# Nanobody edits against a Bradyrhizobium syntaxin N-terminal domain-containing protein

Target, a syntaxin N-terminal domain-containing protein from Bradyrhizobium: MTELEVIAKNILGLKQLLRVAWEDLGSTHLGLSERREIRSQMRRAAADLHHALQDFQDEHDRLRKLHAEKCEKEAPRRVKLRLVD

Starting nanobody, numbered sequentially along the chain: QVQLQESGGGLVQPGGSLRLSCAASGSISNMNDMGWYRQAPGKQREPVAISKFFGITEYAEPVKGRFTISRDNAQNKVYLQMNSLKPEDTAVYYCWLRDFVNQESSWGQGTQVTVSS

Predicted complex (target, then binder):
């Protein structure tokens, strides 16, 4: 499994966890202390999600840069008359 | 894949106690919920006790104050301590796990709990 795929699965897990936590906060059977604990955990999960989204972007940019560098080194000298399919 | 193995069911008199155990094995992320459902004859499977990833424990109303769920995360086990058992608690009890990272839910095979005189 690629690094992008690992990061993506973590992002999906955090999003699902936050959705379930939000539904729990809509419950009428929770006390104030329980609600505060859920909100605190949601803040941590949201921060983790923010970092995972940044990690995804960073890895995507890293791979894009490596691909571009590989293409520059391996490409034949481009001539102005060549059609690109 | 996650495999769930239950134990601890049996026959008990009203007012008695039982402790159910469930061991989870396989590829399990740290972002998971674990718990217990039950199914009585002729009824739909229903939640009994759920230990959520955020540490929030939820109990079905009929079992509050009598049942206690606990977890051993180091061993990937969940337990259900059932006290003051009633005939209405007679059911097959199923261990359940939801993994948020792997996007999977798993069920155990079930263990029979029978409360009868």
């Amino acid at each position: 499994m690629t690094e992008l795929e690992v990061i993506a699965k973590n992002i999906l897990g955090l999003k699902q966890l936050l959705r379930v936590a939000w539904e729990d906060l809509g419950s009428t059977h929770l006390g104030l202390s329980e609600r505060r604990e859920i909100r605190s955990q949601m803040r941590r999960a949201a921060a983790d999600l923010h970092h995972a989204l940044q990690d995804f972007q960073d890895e995507h940019d890293r791979l894009r840069k490596l691909h571009a560098e590989k293409c520059e080194k391996e490409a034949p000298r481009r001539v102005k008359l060549r059609l690109v399919d | 894949q996650v495999q769930l193995q239950e134990s601890g069911g049996g026959l008990v008199q009203p007012g008695g106690s039982l402790r159910l155990s469930c061991a989870a094995s396989g590829s399990i992320s740290n972002m998971n919920d674990m718990g217990w459902y039950r199914q009585a004859p002729g009824k739909q499977r229903e939640p009994v006790a759920i230990s959520k990833f955020f540490g929030i424990t939820e109990y079905a109303e009929p079992v509050k104050g009598r049942f206690t769920i606990s977890r051993d995360n180091a061993q990937n086990k969940v337990y259900l301590q059932m006290n003051s058992l009633k005939p209405e608690d007679t059911a097959v009890y199923y261990c359940w796990l939801r993994d948020f990272v792997n996007q999977e839910s798993s069920w155990g095979q079930g263990t029979q709990v029978t409360v009868s005189s």

All structures and binding outcomes described here were computed, not measured.

## Ile56 to Asp, Gln103 to Ile

The mutant with Ile56 to Asp in CDR2 and Gln103 to Ile in CDR3 ranked worse than the starting design. Neither nanobody could be placed reliably on the target, so contacts offered no explanation. The starting design remained the parent.

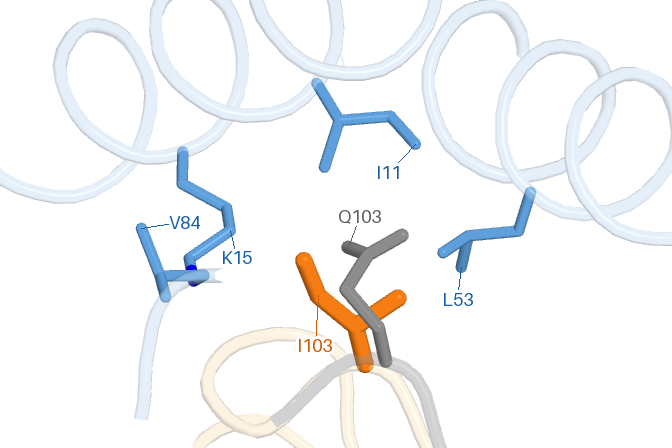
Gln103 to Ile near target Ile11, Lys15 and Leu53, with the old binder laid onto the new pose (old side chain gray, new orange, target residues blue). The close-ups each come from a single predicted structure, whose polar contacts are dashed; only those that persist from model to model count as bonds in the text.

## Arg98 to Tyr

With Arg98 to Tyr in CDR3, the nanobody was predicted to bind far more tightly, and this mutant became the parent. A well-defined pose emerged in which Tyr98 lay against target Gln16 and hydrogen-bonded to it. A rigid ring with a hydroxyl probably suited this neutral, polar spot better than a flexible, charged arginine.

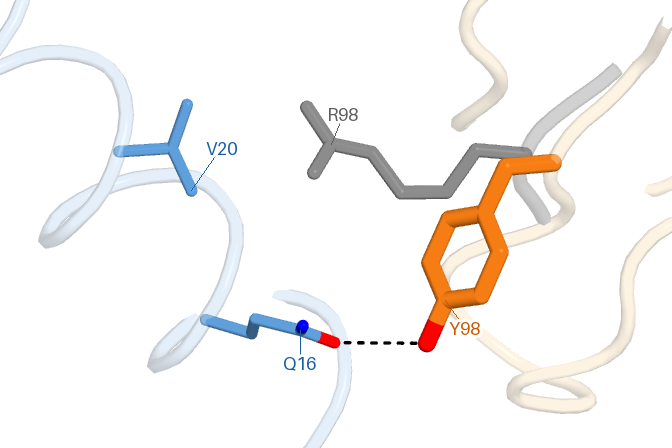
Arg98 to Tyr beside target Gln16 and Val20.

## Phe54 to Tyr, Ile56 to His, Val101 to Leu

Phe54 to Tyr and Ile56 to His in CDR2, with Val101 to Leu in CDR3, came out about level with the parent and were not kept. Phe54 had contacted target Leu17, Ala21, Gln41 and Met42, whereas Tyr54 hydrogen-bonded to target Asp24 and touched Leu30, Glu37 and Ile38. His56 formed a hydrogen bond to target Glu34, and residue 101 moved from target Lys9 to Leu14. The gains and losses apparently cancelled.

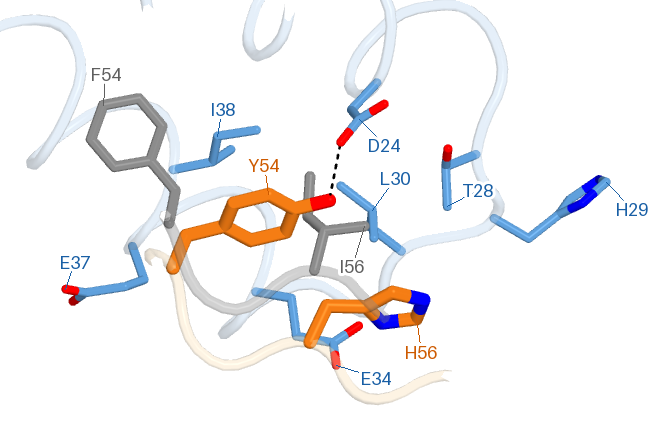
Phe54 to Tyr and Ile56 to His among target Asp24, Leu30, Glu34 and Ile38.

## Asp33 to Asn, Ile56 to His

Pairing Asp33 to Asn in CDR1 with Ile56 to His scored above the parent, and both edits were carried forward. Ile56 had rested against target Asp24, Leu30 and Ile38. Histidine gave up the leucine contact but added a hydrogen bond to the aspartate, which isoleucine's side chain cannot make. Binder residue 33 had no lasting contact in either form, though removing its charge may have helped near an acidic surface. Either edit could have been responsible.

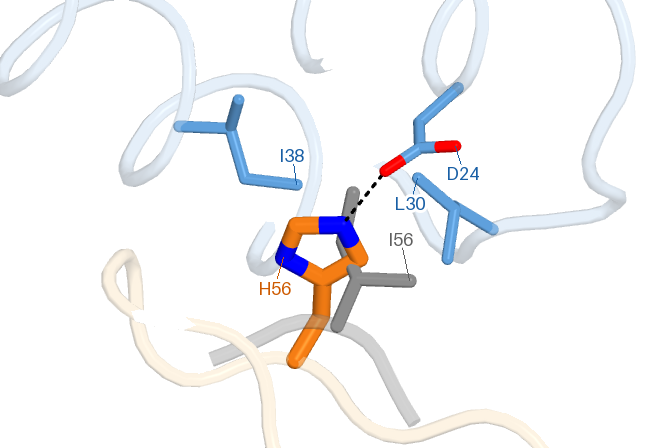
Ile56 to His with target Asp24, Leu30 and Ile38.

## Lys52 to Arg, Tyr98 to His, Phe100 to Leu

Lys52 to Arg in CDR2, with Tyr98 to His and Phe100 to Leu in CDR3, ranked far worse. In the parent, Lys52 formed a salt bridge with target Asp24, Tyr98 engaged target Gln16, and Phe100 covered target Gly13, Gln16 and Leu17. The mutant had no dependable pose, suggesting that at least one position needed a particular shape as well as similar chemistry.

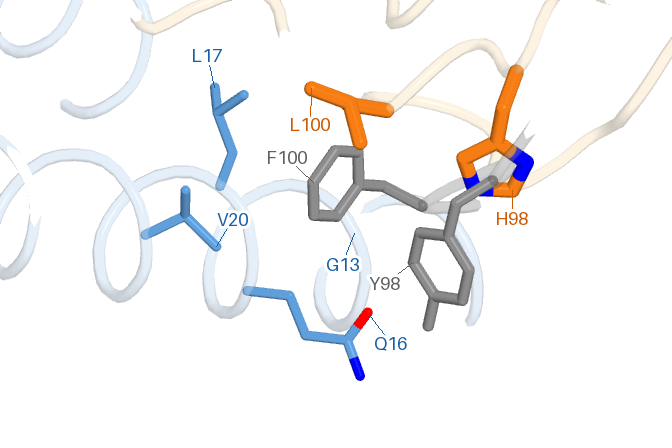
Phe100 to Leu and Tyr98 to His near target Gly13, Gln16 and Leu17.

## Met31 to Val, Glu58 to Asn, Tyr98 to Ser

Predicted binding was much weaker with Met31 to Val in CDR1, Glu58 to Asn in CDR2 and Tyr98 to Ser. The binding mode became uncertain. Any relief of repulsion between binder Glu58 and target Asp24 was probably outweighed by shortening Met31, which had touched target Gly13, Leu14 and Leu17, or by removing the Tyr98 ring.

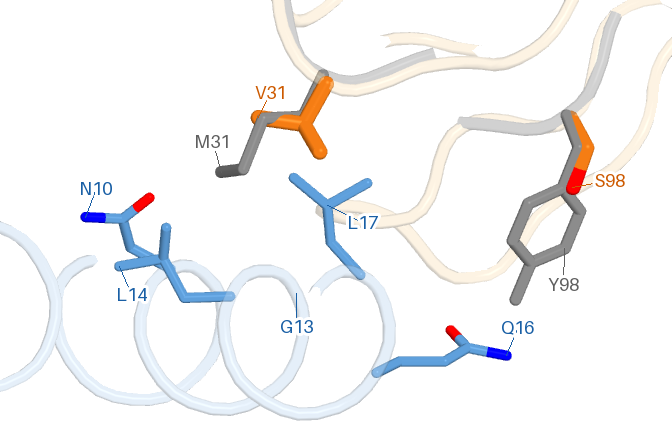
Met31 to Val and Tyr98 to Ser, laid onto the parent's pose, near target Leu14, Gln16 and Leu17.

## Met31 to Phe

On its own, Met31 to Phe came out far behind in the prediction. The ring still reached target Leu14 and Leu17 but not Gly13. Elsewhere, binder Phe54 lost its backbone hydrogen bond to target Gln41, and Tyr98 no longer lay against target Gln16. Despite some added CDR2 contacts, the stiff ring may have seated the loops less well than pliable methionine.

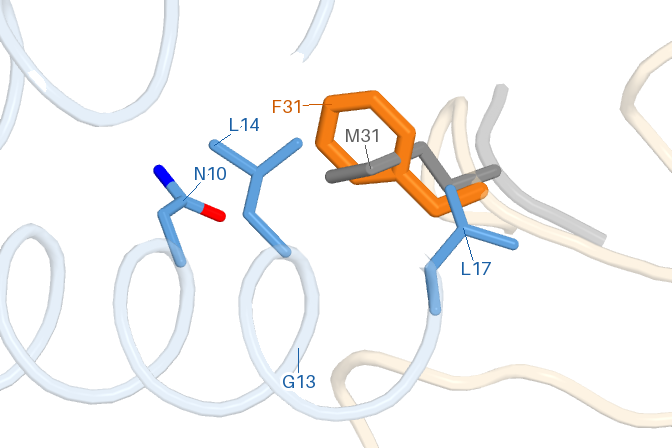
Met31 to Phe beside target Gly13, Leu14 and Leu17.

## Lys52 to Gln, Phe54 to Met

The mutant carrying Lys52 to Gln and Phe54 to Met scored far below the parent. It could not be positioned with confidence. Glutamine lacked the charge for the salt bridge to target Asp24, and methionine replaced the ring that had sat among target Leu17, Ala21 and Met42. Either loss might have been enough.

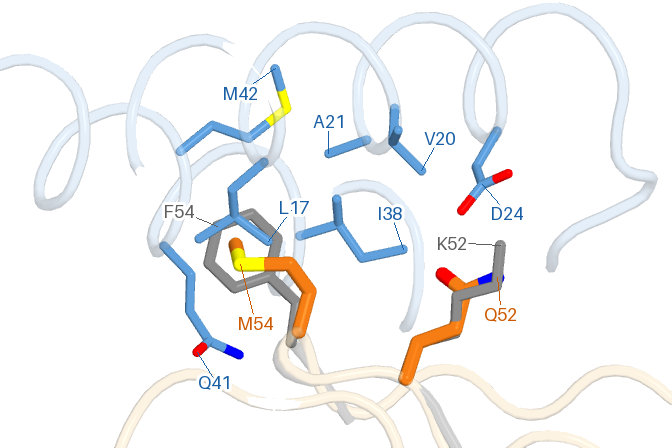
Phe54 to Met and Lys52 to Gln, laid onto the parent's pose, near target Leu17, Asp24 and Met42.

## Gln103 to Leu

Gln103 to Leu was predicted to bind far worse. The glutamine had only grazed target Leu12, Gly13 and Gln16, and leucine brushed just the last of these. Binder Tyr98 also lost its packing against target Gln16, but such small changes did not readily explain so large a drop.

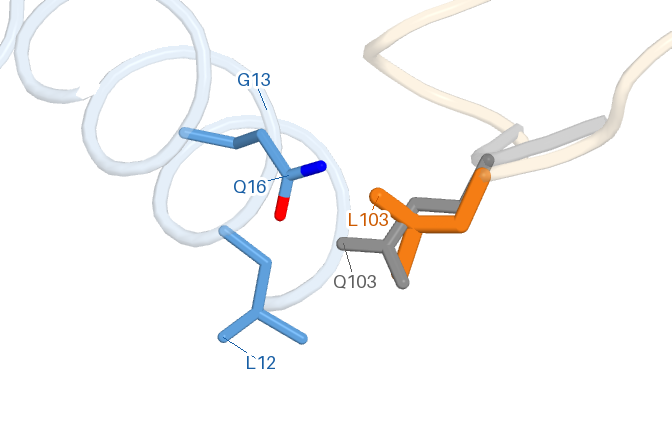
Gln103 to Leu near target Leu12, Gly13 and Gln16.

## Met31 to Tyr, Phe54 to Val, Phe100 to Leu

Together, Met31 to Tyr, Phe54 to Val and Phe100 to Leu ranked much worse than the parent. All three original side chains had touched target Leu17. Enlarging one and shrinking the others probably spoiled the fit around this hydrophobic residue, and no reliable pose remained.

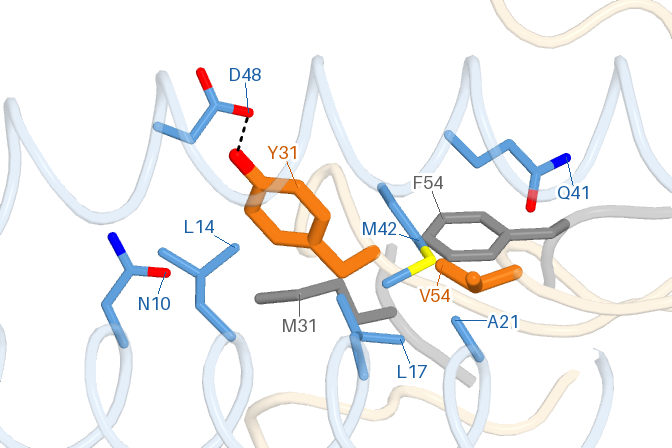
Phe54 to Val and Met31 to Tyr with target Leu14, Leu17, Ala21 and Gln41.

## Phe54 to Tyr, Asp99 to Asn, Val101 to Leu

Phe54 to Tyr, with Asp99 to Asn and Val101 to Leu in CDR3, came out ahead in the prediction and gave the new parent. The pose shifted. Tyr54 left the patch around target Leu17 to hydrogen-bond with target Asp24 and lie against Leu30, Glu37 and Ile38, while binder His56 switched its hydrogen bond to target Glu34. Where Val101 had touched target Lys9, the longer Leu101 met target Leu14 and made a backbone-to-backbone hydrogen bond with target Asn10.

Binder residue 99 made no stable contact before or after. Still, this design differed from the earlier Tyr54, His56 and Leu101 mutant, which had only tied a lower-ranked parent, solely by its asparagines at 33 and 99. Removing one or both negative charges therefore seemed to help indirectly.

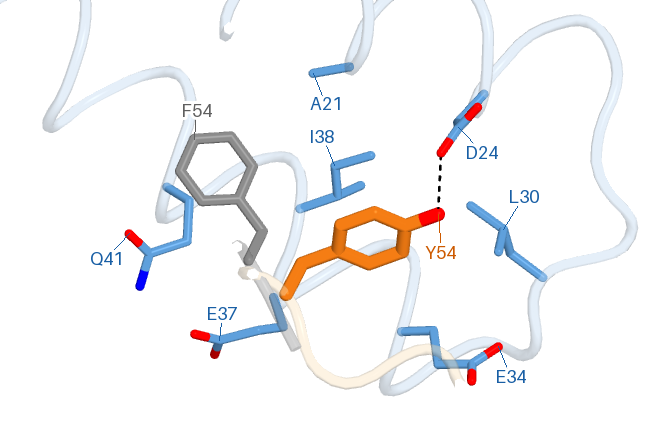
Phe54 to Tyr among target Asp24, Leu30, Glu37 and Ile38.

## Tyr54 to Asp

Changing Tyr54 to Asp put the mutant far below the new parent. Its placement on the target was unresolved. The edit removed the ring and brought a negative charge to a position facing target Asp24 and Glu37, where repulsion was likely.

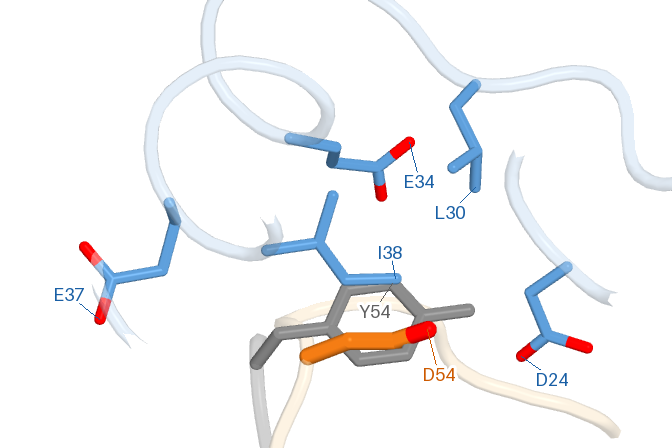
Tyr54 to Asp, laid onto the parent's pose, near target Asp24, Glu34 and Glu37.

## Tyr54 to Phe, His56 to Thr

With Tyr54 to Phe and His56 to Thr, the nanobody was predicted to bind far more weakly. Lacking its hydroxyl, the ring returned toward target Leu17 and Ala21. Thr56 hydrogen-bonded to target Asp24 in place of histidine's contacts with target Thr28, Leu30 and Glu34. The salt bridge from binder Glu104 to target Lys9 also disappeared, suggesting that the disturbance spread to CDR3.

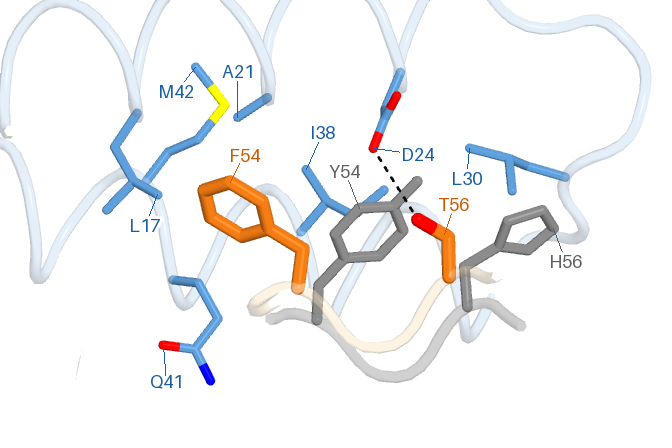
Tyr54 to Phe and His56 to Thr with target Leu17, Ala21, Asp24 and Ile38.

## His56 to Phe

His56 to Phe alone ranked far worse. Phenylalanine kept the contact with target Leu30 but lost those with Thr28 and Glu34, including the hydrogen bond. Binder Tyr54 also slid from target Leu30 and Glu37 toward Ala21 and Gln41. Histidine's polar ring nitrogens thus appeared to help hold CDR2 in place.

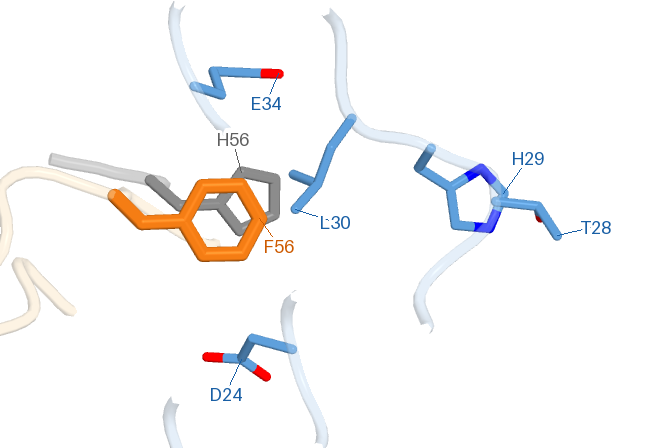
His56 to Phe beside target Thr28, Leu30 and Glu34.

## Tyr98 to Gln, Leu101 to Gln, Glu104 to Gln

The CDR3 edits Tyr98 to Gln, Leu101 to Gln and Glu104 to Gln scored far below the parent. Residue 98 lost its hydrogen bond to target Gln16, residue 101 lost its hold on target Asn10 and Leu14, and residue 104 no longer paired with target Lys9. Glutamine offered no ring, hydrophobic tip or charge, though the cost of each edit could not be separated.

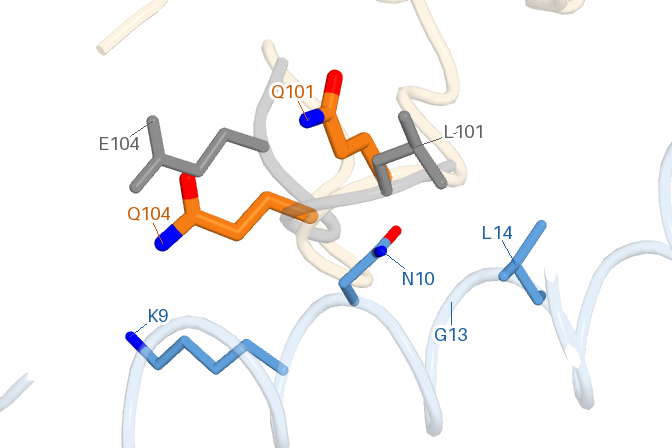
Leu101 to Gln and Glu104 to Gln near target Lys9, Asn10 and Leu14.

## Phe53 to Gly, Gly55 to Leu, Tyr98 to Asp

Phe53 to Gly and Gly55 to Leu in CDR2, combined with Tyr98 to Asp, finished far behind in the prediction. No clear binding mode survived. The edits removed one ring from target Leu17 and Gln41 and another from target Gln16. Leucine may also have strained the loop at Gly55, which had only skimmed target Glu34.

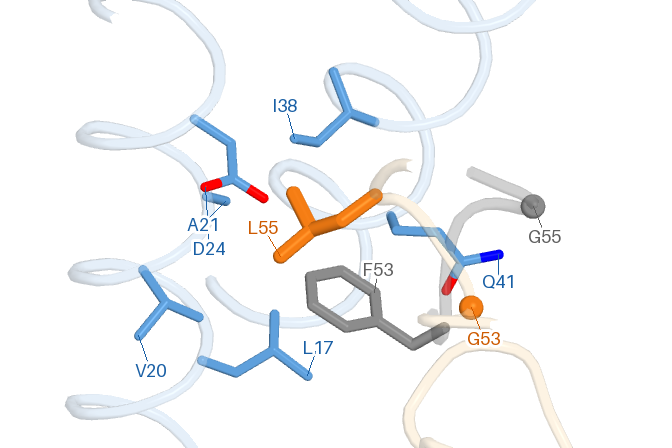
Gly55 to Leu and Phe53 to Gly, laid onto the parent's pose, near target Leu17, Ile38 and Gln41.

## Tyr54 to Phe, Gln103 to Tyr

The mutant with Tyr54 to Phe and Gln103 to Tyr was predicted to bind much worse. In the parent, these positions had hydrogen-bonded to target Asp24 and the backbone of target Lys9. The mutant adopted a different pose, with Phe54 against target Ala8, Ile11, Leu53 and Phe56, and Tyr103 against target His60, Leu63, Arg64 and His67. The new contacts apparently did not compensate for those lost.

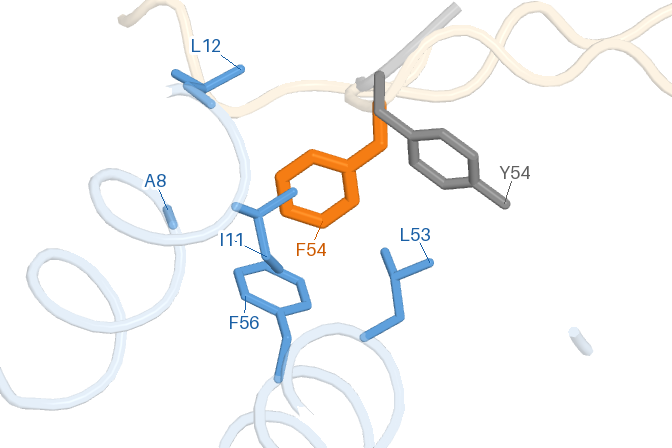
Tyr54 to Phe, with the old binder laid onto the new pose, near target Ala8, Ile11, Leu53 and Phe56.

## The final design and what the predictions favored

The best design carried Asp33 to Asn, Phe54 to Tyr, Ile56 to His, Arg98 to Tyr, Asp99 to Asn and Val101 to Leu. It ranked far better than the start and had a confidently predicted interface.

Final sequence: QVQLQESGGGLVQPGGSLRLSCAASGSISNMNNMGWYRQAPGKQREPVAISKFYGHTEYAEPVKGRFTISRDNAQNKVYLQMNSLKPEDTAVYYCWLYNFLNQESSWGQGTQVTVSS

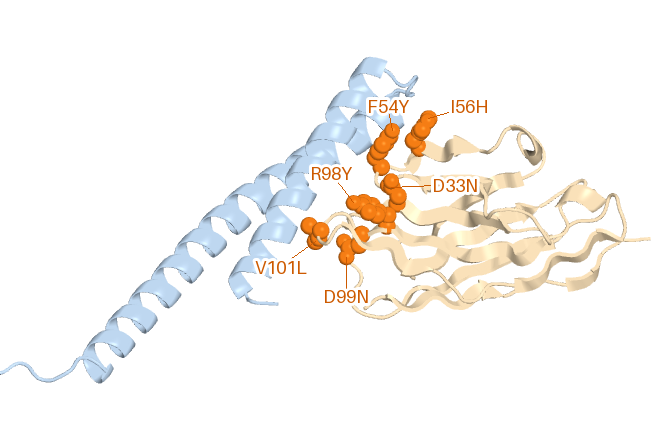
The final complex, with the target pale blue, the binder pale orange and side chains that differ from the start as orange spheres.

In CDR2, the predictions favored positive or hydrogen-bonding partners for the target's acidic residues: binder Lys52 and Tyr54 for target Asp24, and binder His56 for target Glu34. Target Leu14 and Leu17 called for hydrophobic cover, supplied by binder Met31, Phe53, Phe100 and Leu101.

In CDR3, they favored tyrosine at 98, facing target Gln16, the only gain traced to a single edit. Binder residues 101 to 103 added hydrogen bonds involving the backbone at target Lys9 and Asn10, and binder Glu104 paired with that lysine. Neutral residues at binder positions 33 and 99 seemed helpful when taken together.

The single edits the predictions disfavored were phenylalanine at binder position 31 or 56, aspartate at 54 and leucine at 103. Every mutant that replaced binder Lys52, Phe53, Tyr98 or Phe100 also ranked far worse, although each carried other edits too.